# Designing a nanobody against a phage tail assembly chaperone

A lysine near the end of a helix is the most distinctive residue of this site, on a phage tail assembly chaperone from an unclassified Variovorax. The starting nanobody surrounds it with hydrogen bonds and lays a tryptophan against it. All structures and outcomes here come from a structural model, so they are plausible predictions that no experiment has checked.

Target, possibly one domain of the protein: MFKLKADPTFSAKVAFPVAGGASVDVPITFKHRTKAELNEWLKGSKTRSDEDTFLDMVQGWEIDEPFTKENVAILLQHHIGVALAAYQVYIDELTRHREKNS

Starting nanobody: QVQLVETGGGLVQAGGSLRLSCVASGGTDGIIIVGWFRQAPGKERDFVAGITWFGGRTYYQDSVKGRFTISRDNAKNTVYLQMNSLKPEDTAVYYCKAKVVDLEGGGRRYDVWGRGTLVTVSS

In silico complex, binder last:
């Protein structure tokens, strides 16, 4: 049965870049946003850091480390591009647009 | 839809400097990344530099590193390319490109290009 209100979270895999190696797919738990919430959130994009952007979207991860602000900061310092990669998956999943759907 | 307009091209002597501007208008809240590309006659468009909308992270082609600087003015929705120590091989039409999320058009990510601005570097 289709429900009008979406679940508060959803999961999707994000390919985390690794310097000198292959990307690693990590299941990420994302916060659901409605269209109105997403539009409002995007207005702040120009002033938002990578860490704030990641924390605004992500509520959990399947990594063998606790999901904490400290560990997010470590992740983003050591793996440049993770926030952008997660952002693109987040937008694609919220809009149901995926590169392979064509 | 986002629209991009480049300005600042022209003729300059080798060793000189130019500053290009790319003004974005329309649904600019959805911009993800803005970049500069260039196309010399008979060649494909090549990446030059890029800047992310959130985080402000910059990326450069190796051949321009240390000579070119990409920056932005958030209040004006404008991205700049400061080009220093110009060489004849930098002669090209320079294009601004944006990757954008179109939330009103079903959430597709799309690319938009400006018309380009010509940079000629004389030897």
């Amino acid at each position: 049965m289709f429900k009008l209100k979406a679940d508060p979270t959803f999961s999707a895999k994000v390919a985390f870049p690794v310097a000198g190696g292959a990307s690693v797919d990590v299941p990420i738990t994302f916060k659901h946003r409605t269209k109105a919430e997403l539009n409002e959130w995007l207005k702040g994009s120009k002033t938002r850091s990578d860490e704030d952007t990641f924390l605004d979207m992500v509520q959990g991860w399947e990594i063998d480390e606790p999901f904490t602000k400290e560990n997010v900061a470590i992740l983003l310092q050591h793996h440049i591009g993770v926030a952008l990669a997660a952002y693109q998956v987040y937008i694609d999943e919220l809009t149901r647009h995926r590169e392979k759907n064509s | 839809q986002v629209q991009l307009v480049e300005t600042g091209g022209g003729l300059v002597q080798a060793g000189g400097s130019l500053r290009l501007s790319c003004v974005a208008s329309g649904g600019t809240d959805g911009i993800i990344i803005v970049g500069w590309f260039r196309q010399a006659p008979g060649k494909e468009r090549d990446f030059v530099a890029g800047i992310t909308w959130f985080g402000g992270r910059t990326y450069y082609q190796d051949s321009v590193k240390g000579r070119f600087t990409i920056s932005r003015d958030n209040a004006k929705n404008t991205v700049y390319l400061q080009m220093n120590s110009l060489k004849p091989e930098d002669t090209a039409v320079y294009y601004c490109k944006a990757k954008v999320v179109d939330l009103e058009g079903g959430g597709r990510r799309y690319d938009v290009w400006g018309r380009g601005t010509l940079v000629t570097v004389s030897s």

Numbering runs sequentially along each chain, not by an antibody scheme. The lysine is target K46, held by the binder's framework residues R72, N74 and N77 and by W53 in CDR2. Nearby, the target presents hydrophobic residues such as L42, L84, Y87 and I91 among charged ones such as K35, D50 and D92. Each design makes substitutions in the parent, the best nanobody so far, and is compared with it.

1. K99R and E104D, both in CDR3, leave predicted binding about the same. Either base at 99 only grazes target Q88. The shorter D104 gives up the salt bridge that E104 makes with target K35, which suggests that this pair contributes little. The starting design remains the parent.

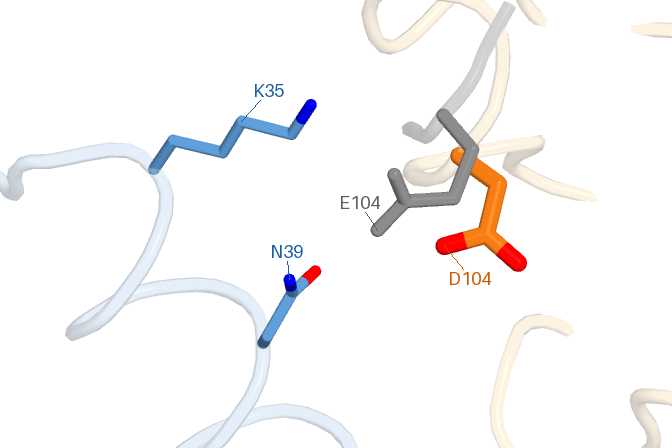
E104D near target K35 and N39, with the old side chain gray, the new one orange and target residues blue. These views use one predicted model apiece and draw its polar contacts as dashes; the description keeps to bonds found in a majority of the models.

2. I32L in CDR1 and G55A in CDR2 give a much poorer predicted binder, one the model cannot place with confidence. In the parent, I32 rests on target Y87, and G55 makes a backbone-to-backbone hydrogen bond with target R48. So close an approach may leave no room for a methyl group, though the reshaped side chain at 32 could also be responsible.

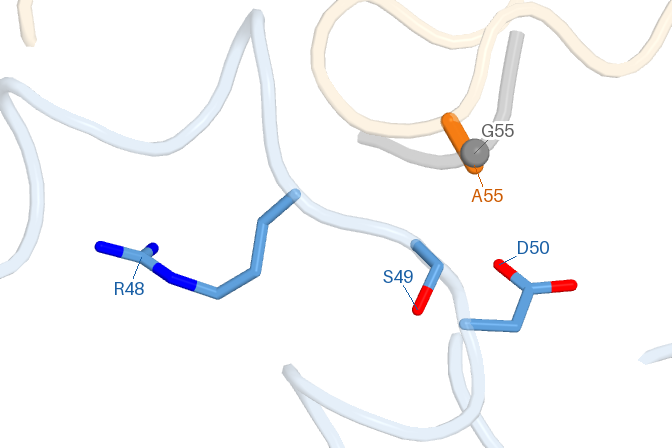
G55A laid onto the parent's pose, beside target R48, S49 and D50.

3. With F54V in CDR2 and G107A in CDR3, the modelled interaction gets far weaker, and no reliable pose emerges. The parent's F54 nestles among target D50, T53, A83, L84 and Y87, a space that valine is probably too small to fill. G107 only brushes target I91 and T95, so the lost ring is the likelier cause.

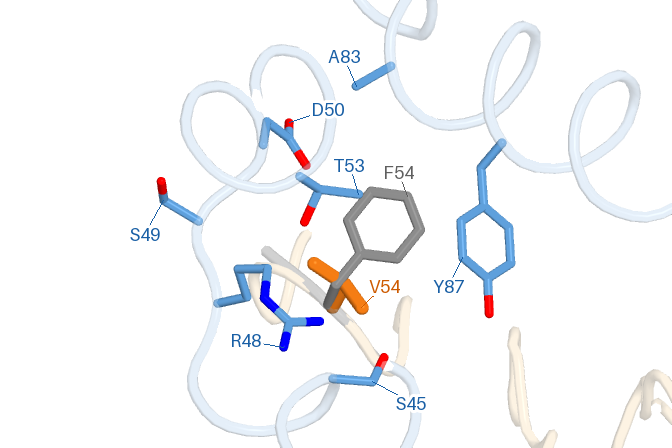
F54V laid onto the parent's pose, among target residues including D50, T53, A83 and Y87.

4. I32Q in CDR1, with V101W and R108N in CDR3, scores far below the parent. Its placement is uncertain, so only the old contacts can guide us. Glutamine puts a polar group where I32 meets target Y87, and tryptophan adds considerable bulk where V101 meets target I91. R108 has no stable contact to lose.

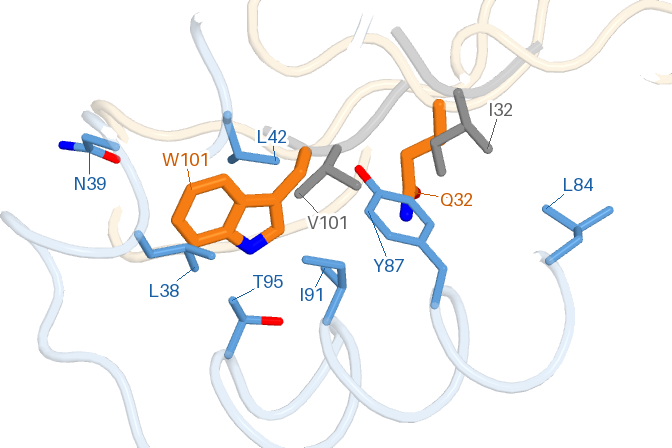
V101W and I32Q, with target residues including L42, Y87 and I91.

5. T52L, W53L and G55S, all in CDR2, are predicted to weaken binding sharply, leaving the pose unresolved. The parent's T52 just reaches target L84, while W53 lies against target K46. Leucine offers less surface to that lysine's long aliphatic stem, and serine may crowd the backbone bond from 55 to target R48.

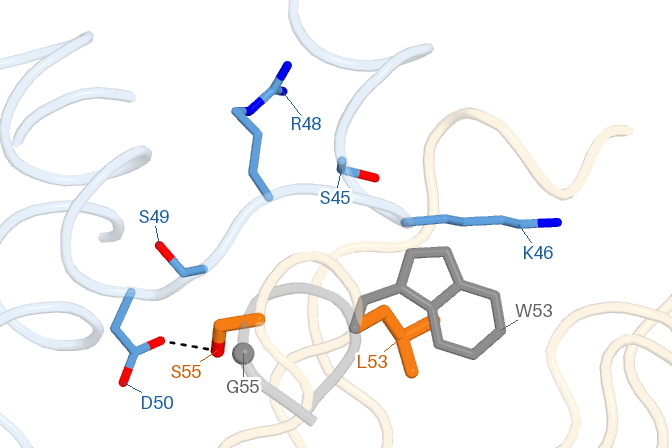
G55S and W53L near target K46, R48 and D50.

6. W53F and F54W in CDR2, plus R108Y in CDR3, make a far poorer predicted binder with no dependable pose. Both CDR2 positions stay aromatic, but the ring on target K46 shrinks and the one between target T53, A83 and Y87 grows. Ring size and shape may matter here, although the tyrosine's effect cannot be separated out.

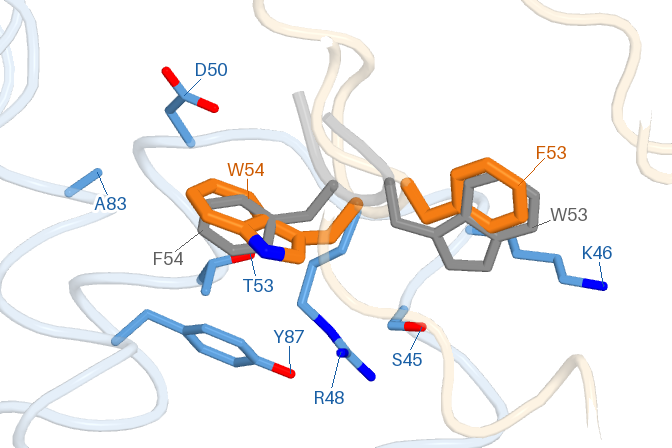
F54W and W53F, with target residues including K46, T53, A83 and Y87.

7. R57S in CDR2 and R109L in CDR3 score below the parent, and the model settles on no clear pose. Both arginines form salt bridges, R57 with target D50 and R109 with target D92. R57 also leans on target I80, and R109 hydrogen-bonds to target Q88. Which loss matters is unclear from this design.

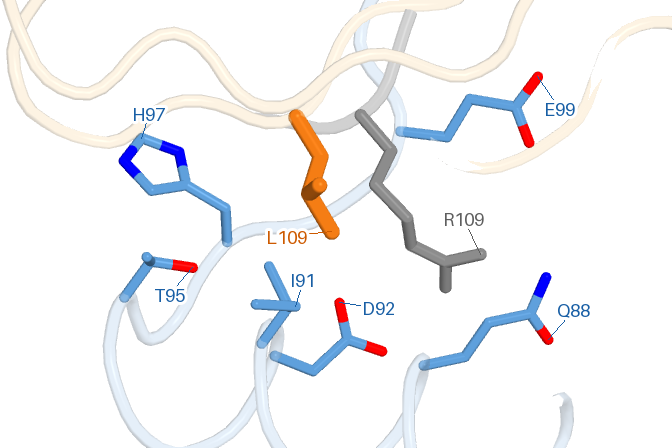
R109L near target Q88, I91 and D92.

8. D29Y in CDR1 and R108P in CDR3 make the modelled interaction much weaker, without a trustworthy pose. The parent's D29 lies against target L42 and K43, where a small acid plausibly suits the neighboring lysine better than a bulky ring. Position 108 has no lasting contact, but proline could distort its loop.

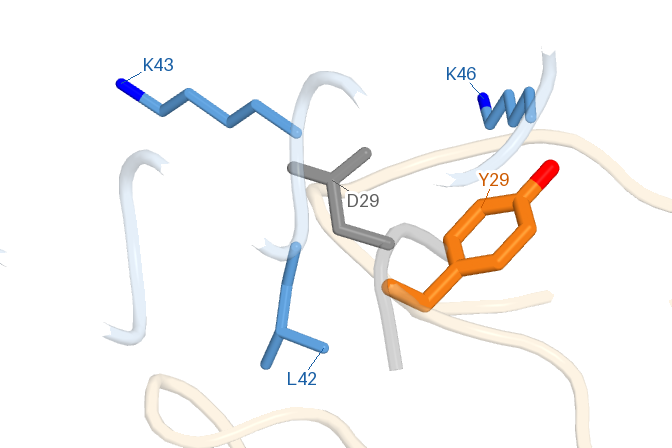
D29Y beside target L42, K43 and K46.

9. R57H in CDR2, with R108V and R109S in CDR3, is predicted to weaken binding, and the placement is again uncertain. As in design 7, the arginines that pair with target D50 and D92 go together. Serine also offers little surface to replace the packing of R109 on target Q88.

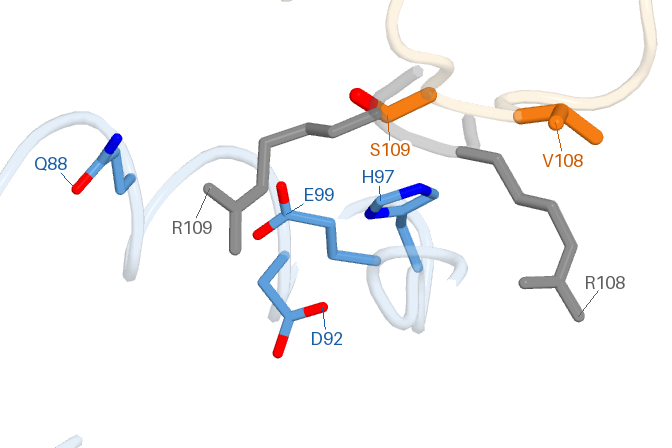
R109S and R108V near target Q88, D92, H97 and E99.

10. V101I and G106A in CDR3 score level with the parent, which stays unchanged. I101 keeps the contact with target I91 and extends to Y87, while residue 106 still only skims target T95. Elsewhere, binder F54 picks up target R48 and binder L103 loses target N39. The extra carbons seem to fit without adding any net benefit.

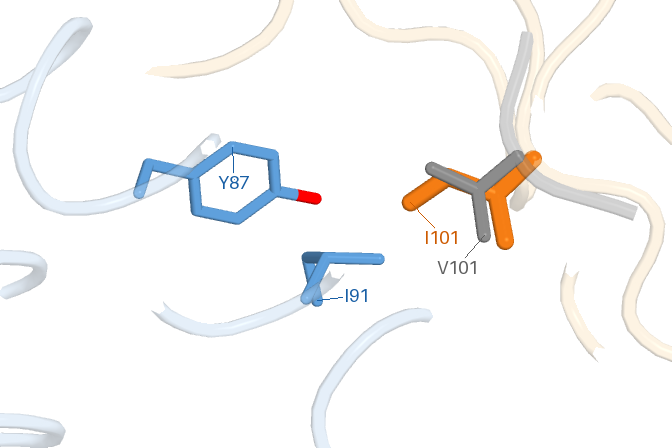
V101I against target Y87 and I91.

11. G55K in CDR2 and R108K in CDR3 yield a much poorer predicted binder that cannot be positioned reliably. The change at 108 is conservative and away from any steady contact, so suspicion falls on 55. Alanine, serine and now lysine there all accompany large drops, as expected if the backbone bond to target R48 needs glycine, though none is tested alone.

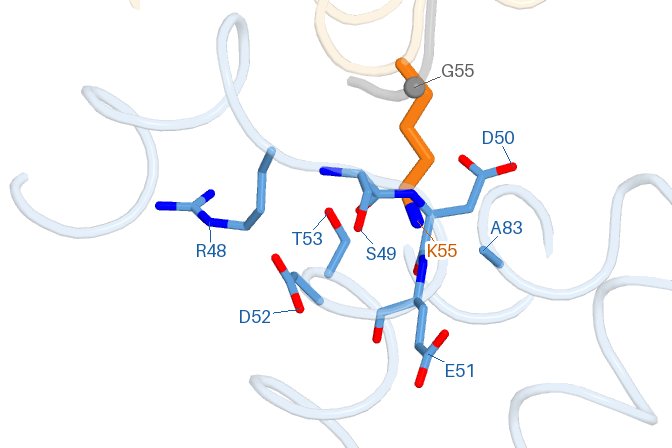
G55K laid onto the parent's pose, near target R48, S49 and D50.

12. G107F and R109F in CDR3 are predicted to strengthen binding greatly. Where glycine hardly met the target, F107 lies against target K35, L38, N39, L42 and T95. F109 trades the salt bridge to target D92 and the hydrogen bond to Q88 for packing on Q88, I91 and N101. Burying this much nonpolar surface probably outweighs the lost polar contacts. CDR2 gains too, with binder F54 reaching target S45 and binder Y59 reaching target I80. This design becomes the parent.

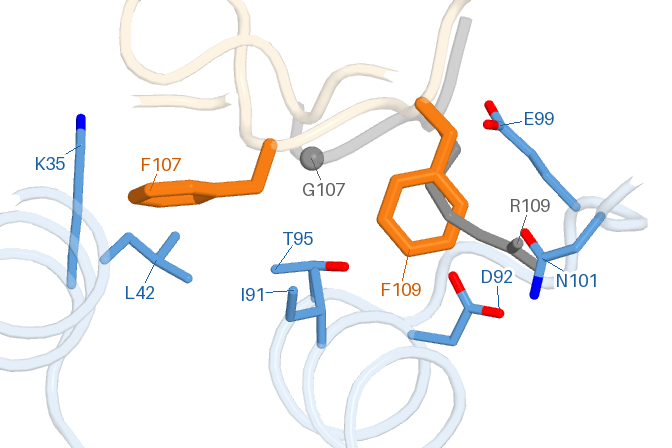
G107F and R109F among target residues including K35, L42, I91, T95 and N101.

13. R57S in CDR2, with K99R and E104D in CDR3, gives a better predicted binder. S57 hydrogen-bonds to target D50, replacing the arginine's salt bridge there and its contacts with target I80 and the L76 backbone. R99 keeps the parent's hydrogen bond to target Q88, and neither acid at 104 engages the target steadily. These contacts do not explain the gain. The CDR3 pair makes no difference in design 1, which hints at the serine, but that is a different background. All three substitutions carry into the new parent.

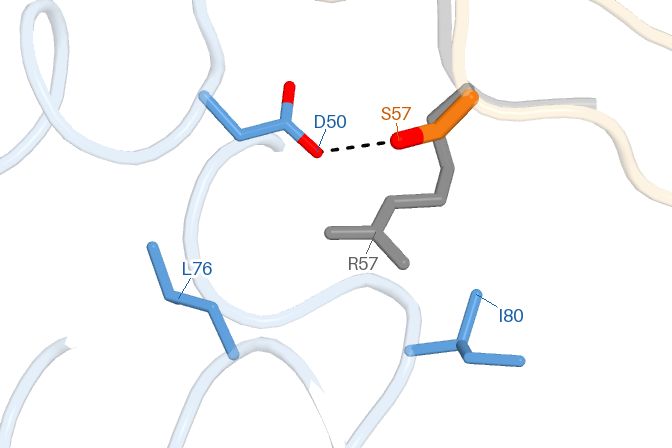
R57S with target D50, L76 and I80.

14. D29S in CDR1, S57K in CDR2 and L103A in CDR3 score far below the new parent, with no convincing pose. Serine removes the acid beside target K43, and lysine replaces the short hydrogen-bonding partner of target D50. Alanine trims away most of the leucine that covers target L42 and K43. Any of these could contribute.

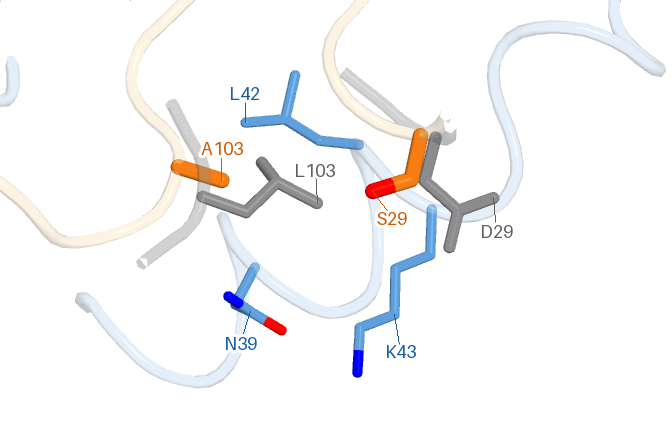
L103A and D29S laid onto the parent's pose, near target N39, L42 and K43.

15. With L103G and F109D in CDR3, the modelled interaction gets much weaker. G103 loses the packing on target L42 and K43 and scarcely reaches N39. D109 abandons the ring's contacts and puts a negative charge near target D92, which probably repels it. The hydrogen bonds from binder R99 to target Q88 and from binder G106 to target H97 also disappear.

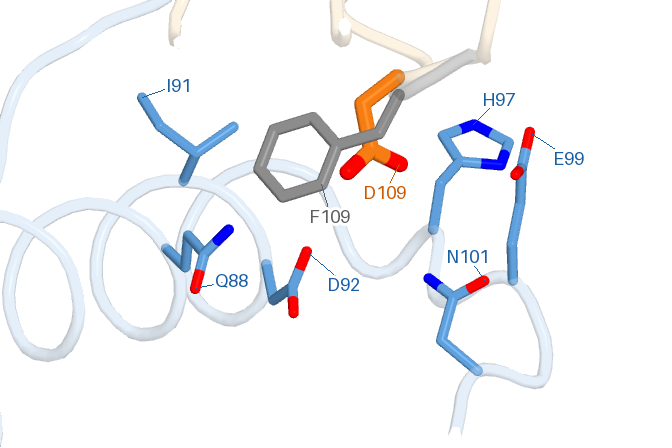
F109D near target Q88, I91, D92 and N101.

16. V101L and F109L in CDR3 make a far poorer predicted binder. L101 meets target L42 and I91 just as valine does. L109, however, leaves target Q88, I91 and N101 and only glances off D92 and H97, while binder R99 loses its bond to target Q88. The contacts point to 109, where being hydrophobic is apparently not enough.

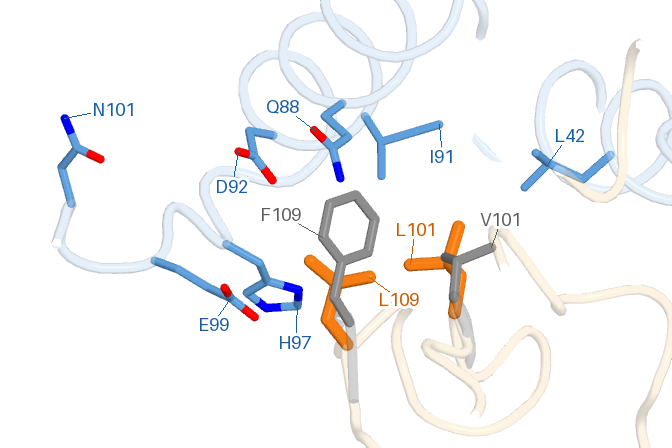
F109L and V101L, with target residues including L42, Q88, I91 and N101.

17. R99Q, F107G and F109R, all in CDR3, are predicted to weaken binding severely. Q99 still hydrogen-bonds to target Q88, and R109 recovers the salt bridge to target D92. G107 makes a backbone bond to target T95 but cannot cover the patch around L38 and L42. This reverses design 12 and supports the inference that the two rings are worth more than those polar contacts.

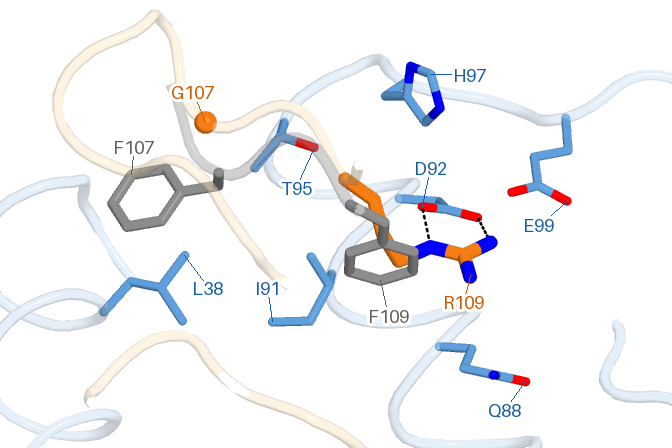
F109R and F107G, with target residues including L38, I91, D92 and T95.

18. F107M and F109L in CDR3 score well below the parent, a large drop. M107 keeps target K35, L38 and N39 but misses L42 and T95. L109 holds target I91 and shifts to H97, giving up Q88 and N101, and binder G106 and R108 lose their contacts with target H97. Flexible aliphatic chains seem unable to span these surfaces as flat rings do.

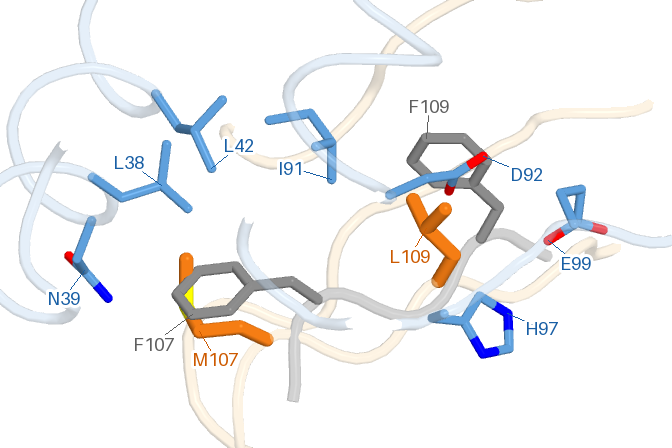
F107M and F109L among target residues including L38, L42, I91 and H97.

19. D29L in CDR1 and G106R in CDR3 leave the modelled interaction far weaker and the pose undetermined. Leucine removes the negative charge next to target K43. Arginine adds a long, charged chain where G106 makes a backbone hydrogen bond to target H97, possibly crowding that turn. The two effects cannot be told apart.

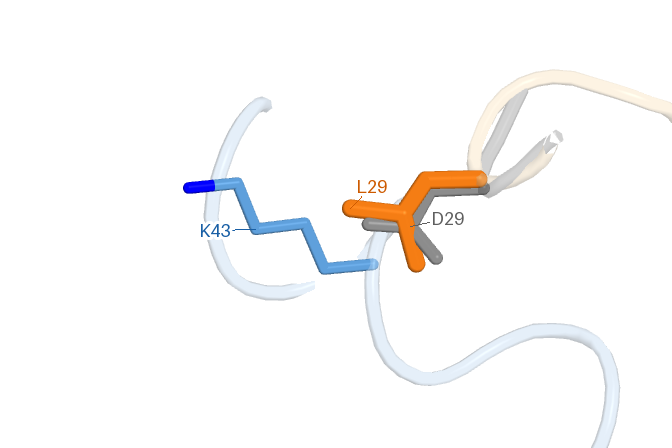
D29L laid onto the parent's pose, beside target K43.

The best overall is design 13, which carries R57S, K99R, E104D, G107F and R109F. It is a far better predicted binder than the start, and its interface is modelled with confidence.

Final nanobody: QVQLVETGGGLVQAGGSLRLSCVASGGTDGIIIVGWFRQAPGKERDFVAGITWFGGSTYYQDSVKGRFTISRDNAKNTVYLQMNSLKPEDTAVYYCKARVVDLDGGFRFYDVWGRGTLVTVSS

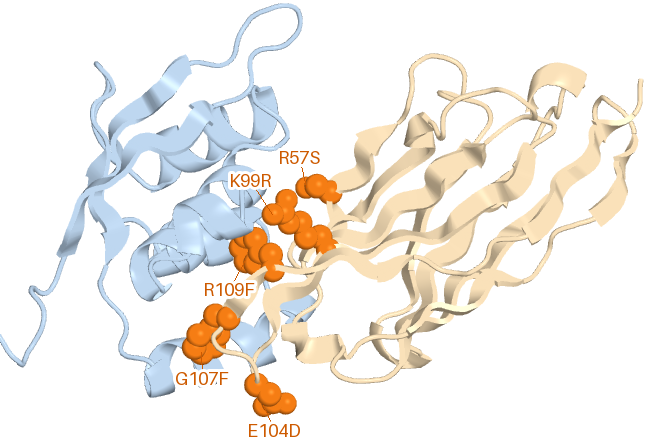
The final complex, with the target pale blue, the binder pale orange and the side chains that differ from the start as orange spheres.

For this target, the predictions favor aromatic rings on the nonpolar surfaces of its helices. Binder F54 sits among target T53, A83, L84 and Y87, binder F107 covers target L38 and L42, and binder F109 lies over target Q88 and I91. Aliphatic side chains fill in around them: I32 on target Y87, valine or isoleucine at 101 on target I91, and L103 on target L42.

At the edges, the predictions favor keeping binder W53, R72, N74 and N77 around target K46, glycine at 55 against the target R48 backbone, and aspartate at 29 beside target K43. In the best design, binder S57 hydrogen-bonds to target D50 and binder R99 to target Q88, while the starting salt bridges prove dispensable in the model.

The changes to avoid are a side chain at 55, a different ring size at 53 or 54, non-aromatic replacements for the three phenylalanines, a shortened side chain at 103, and an acid at 109 facing target D92. Every design combines substitutions, so each of these single-position preferences remains an inference.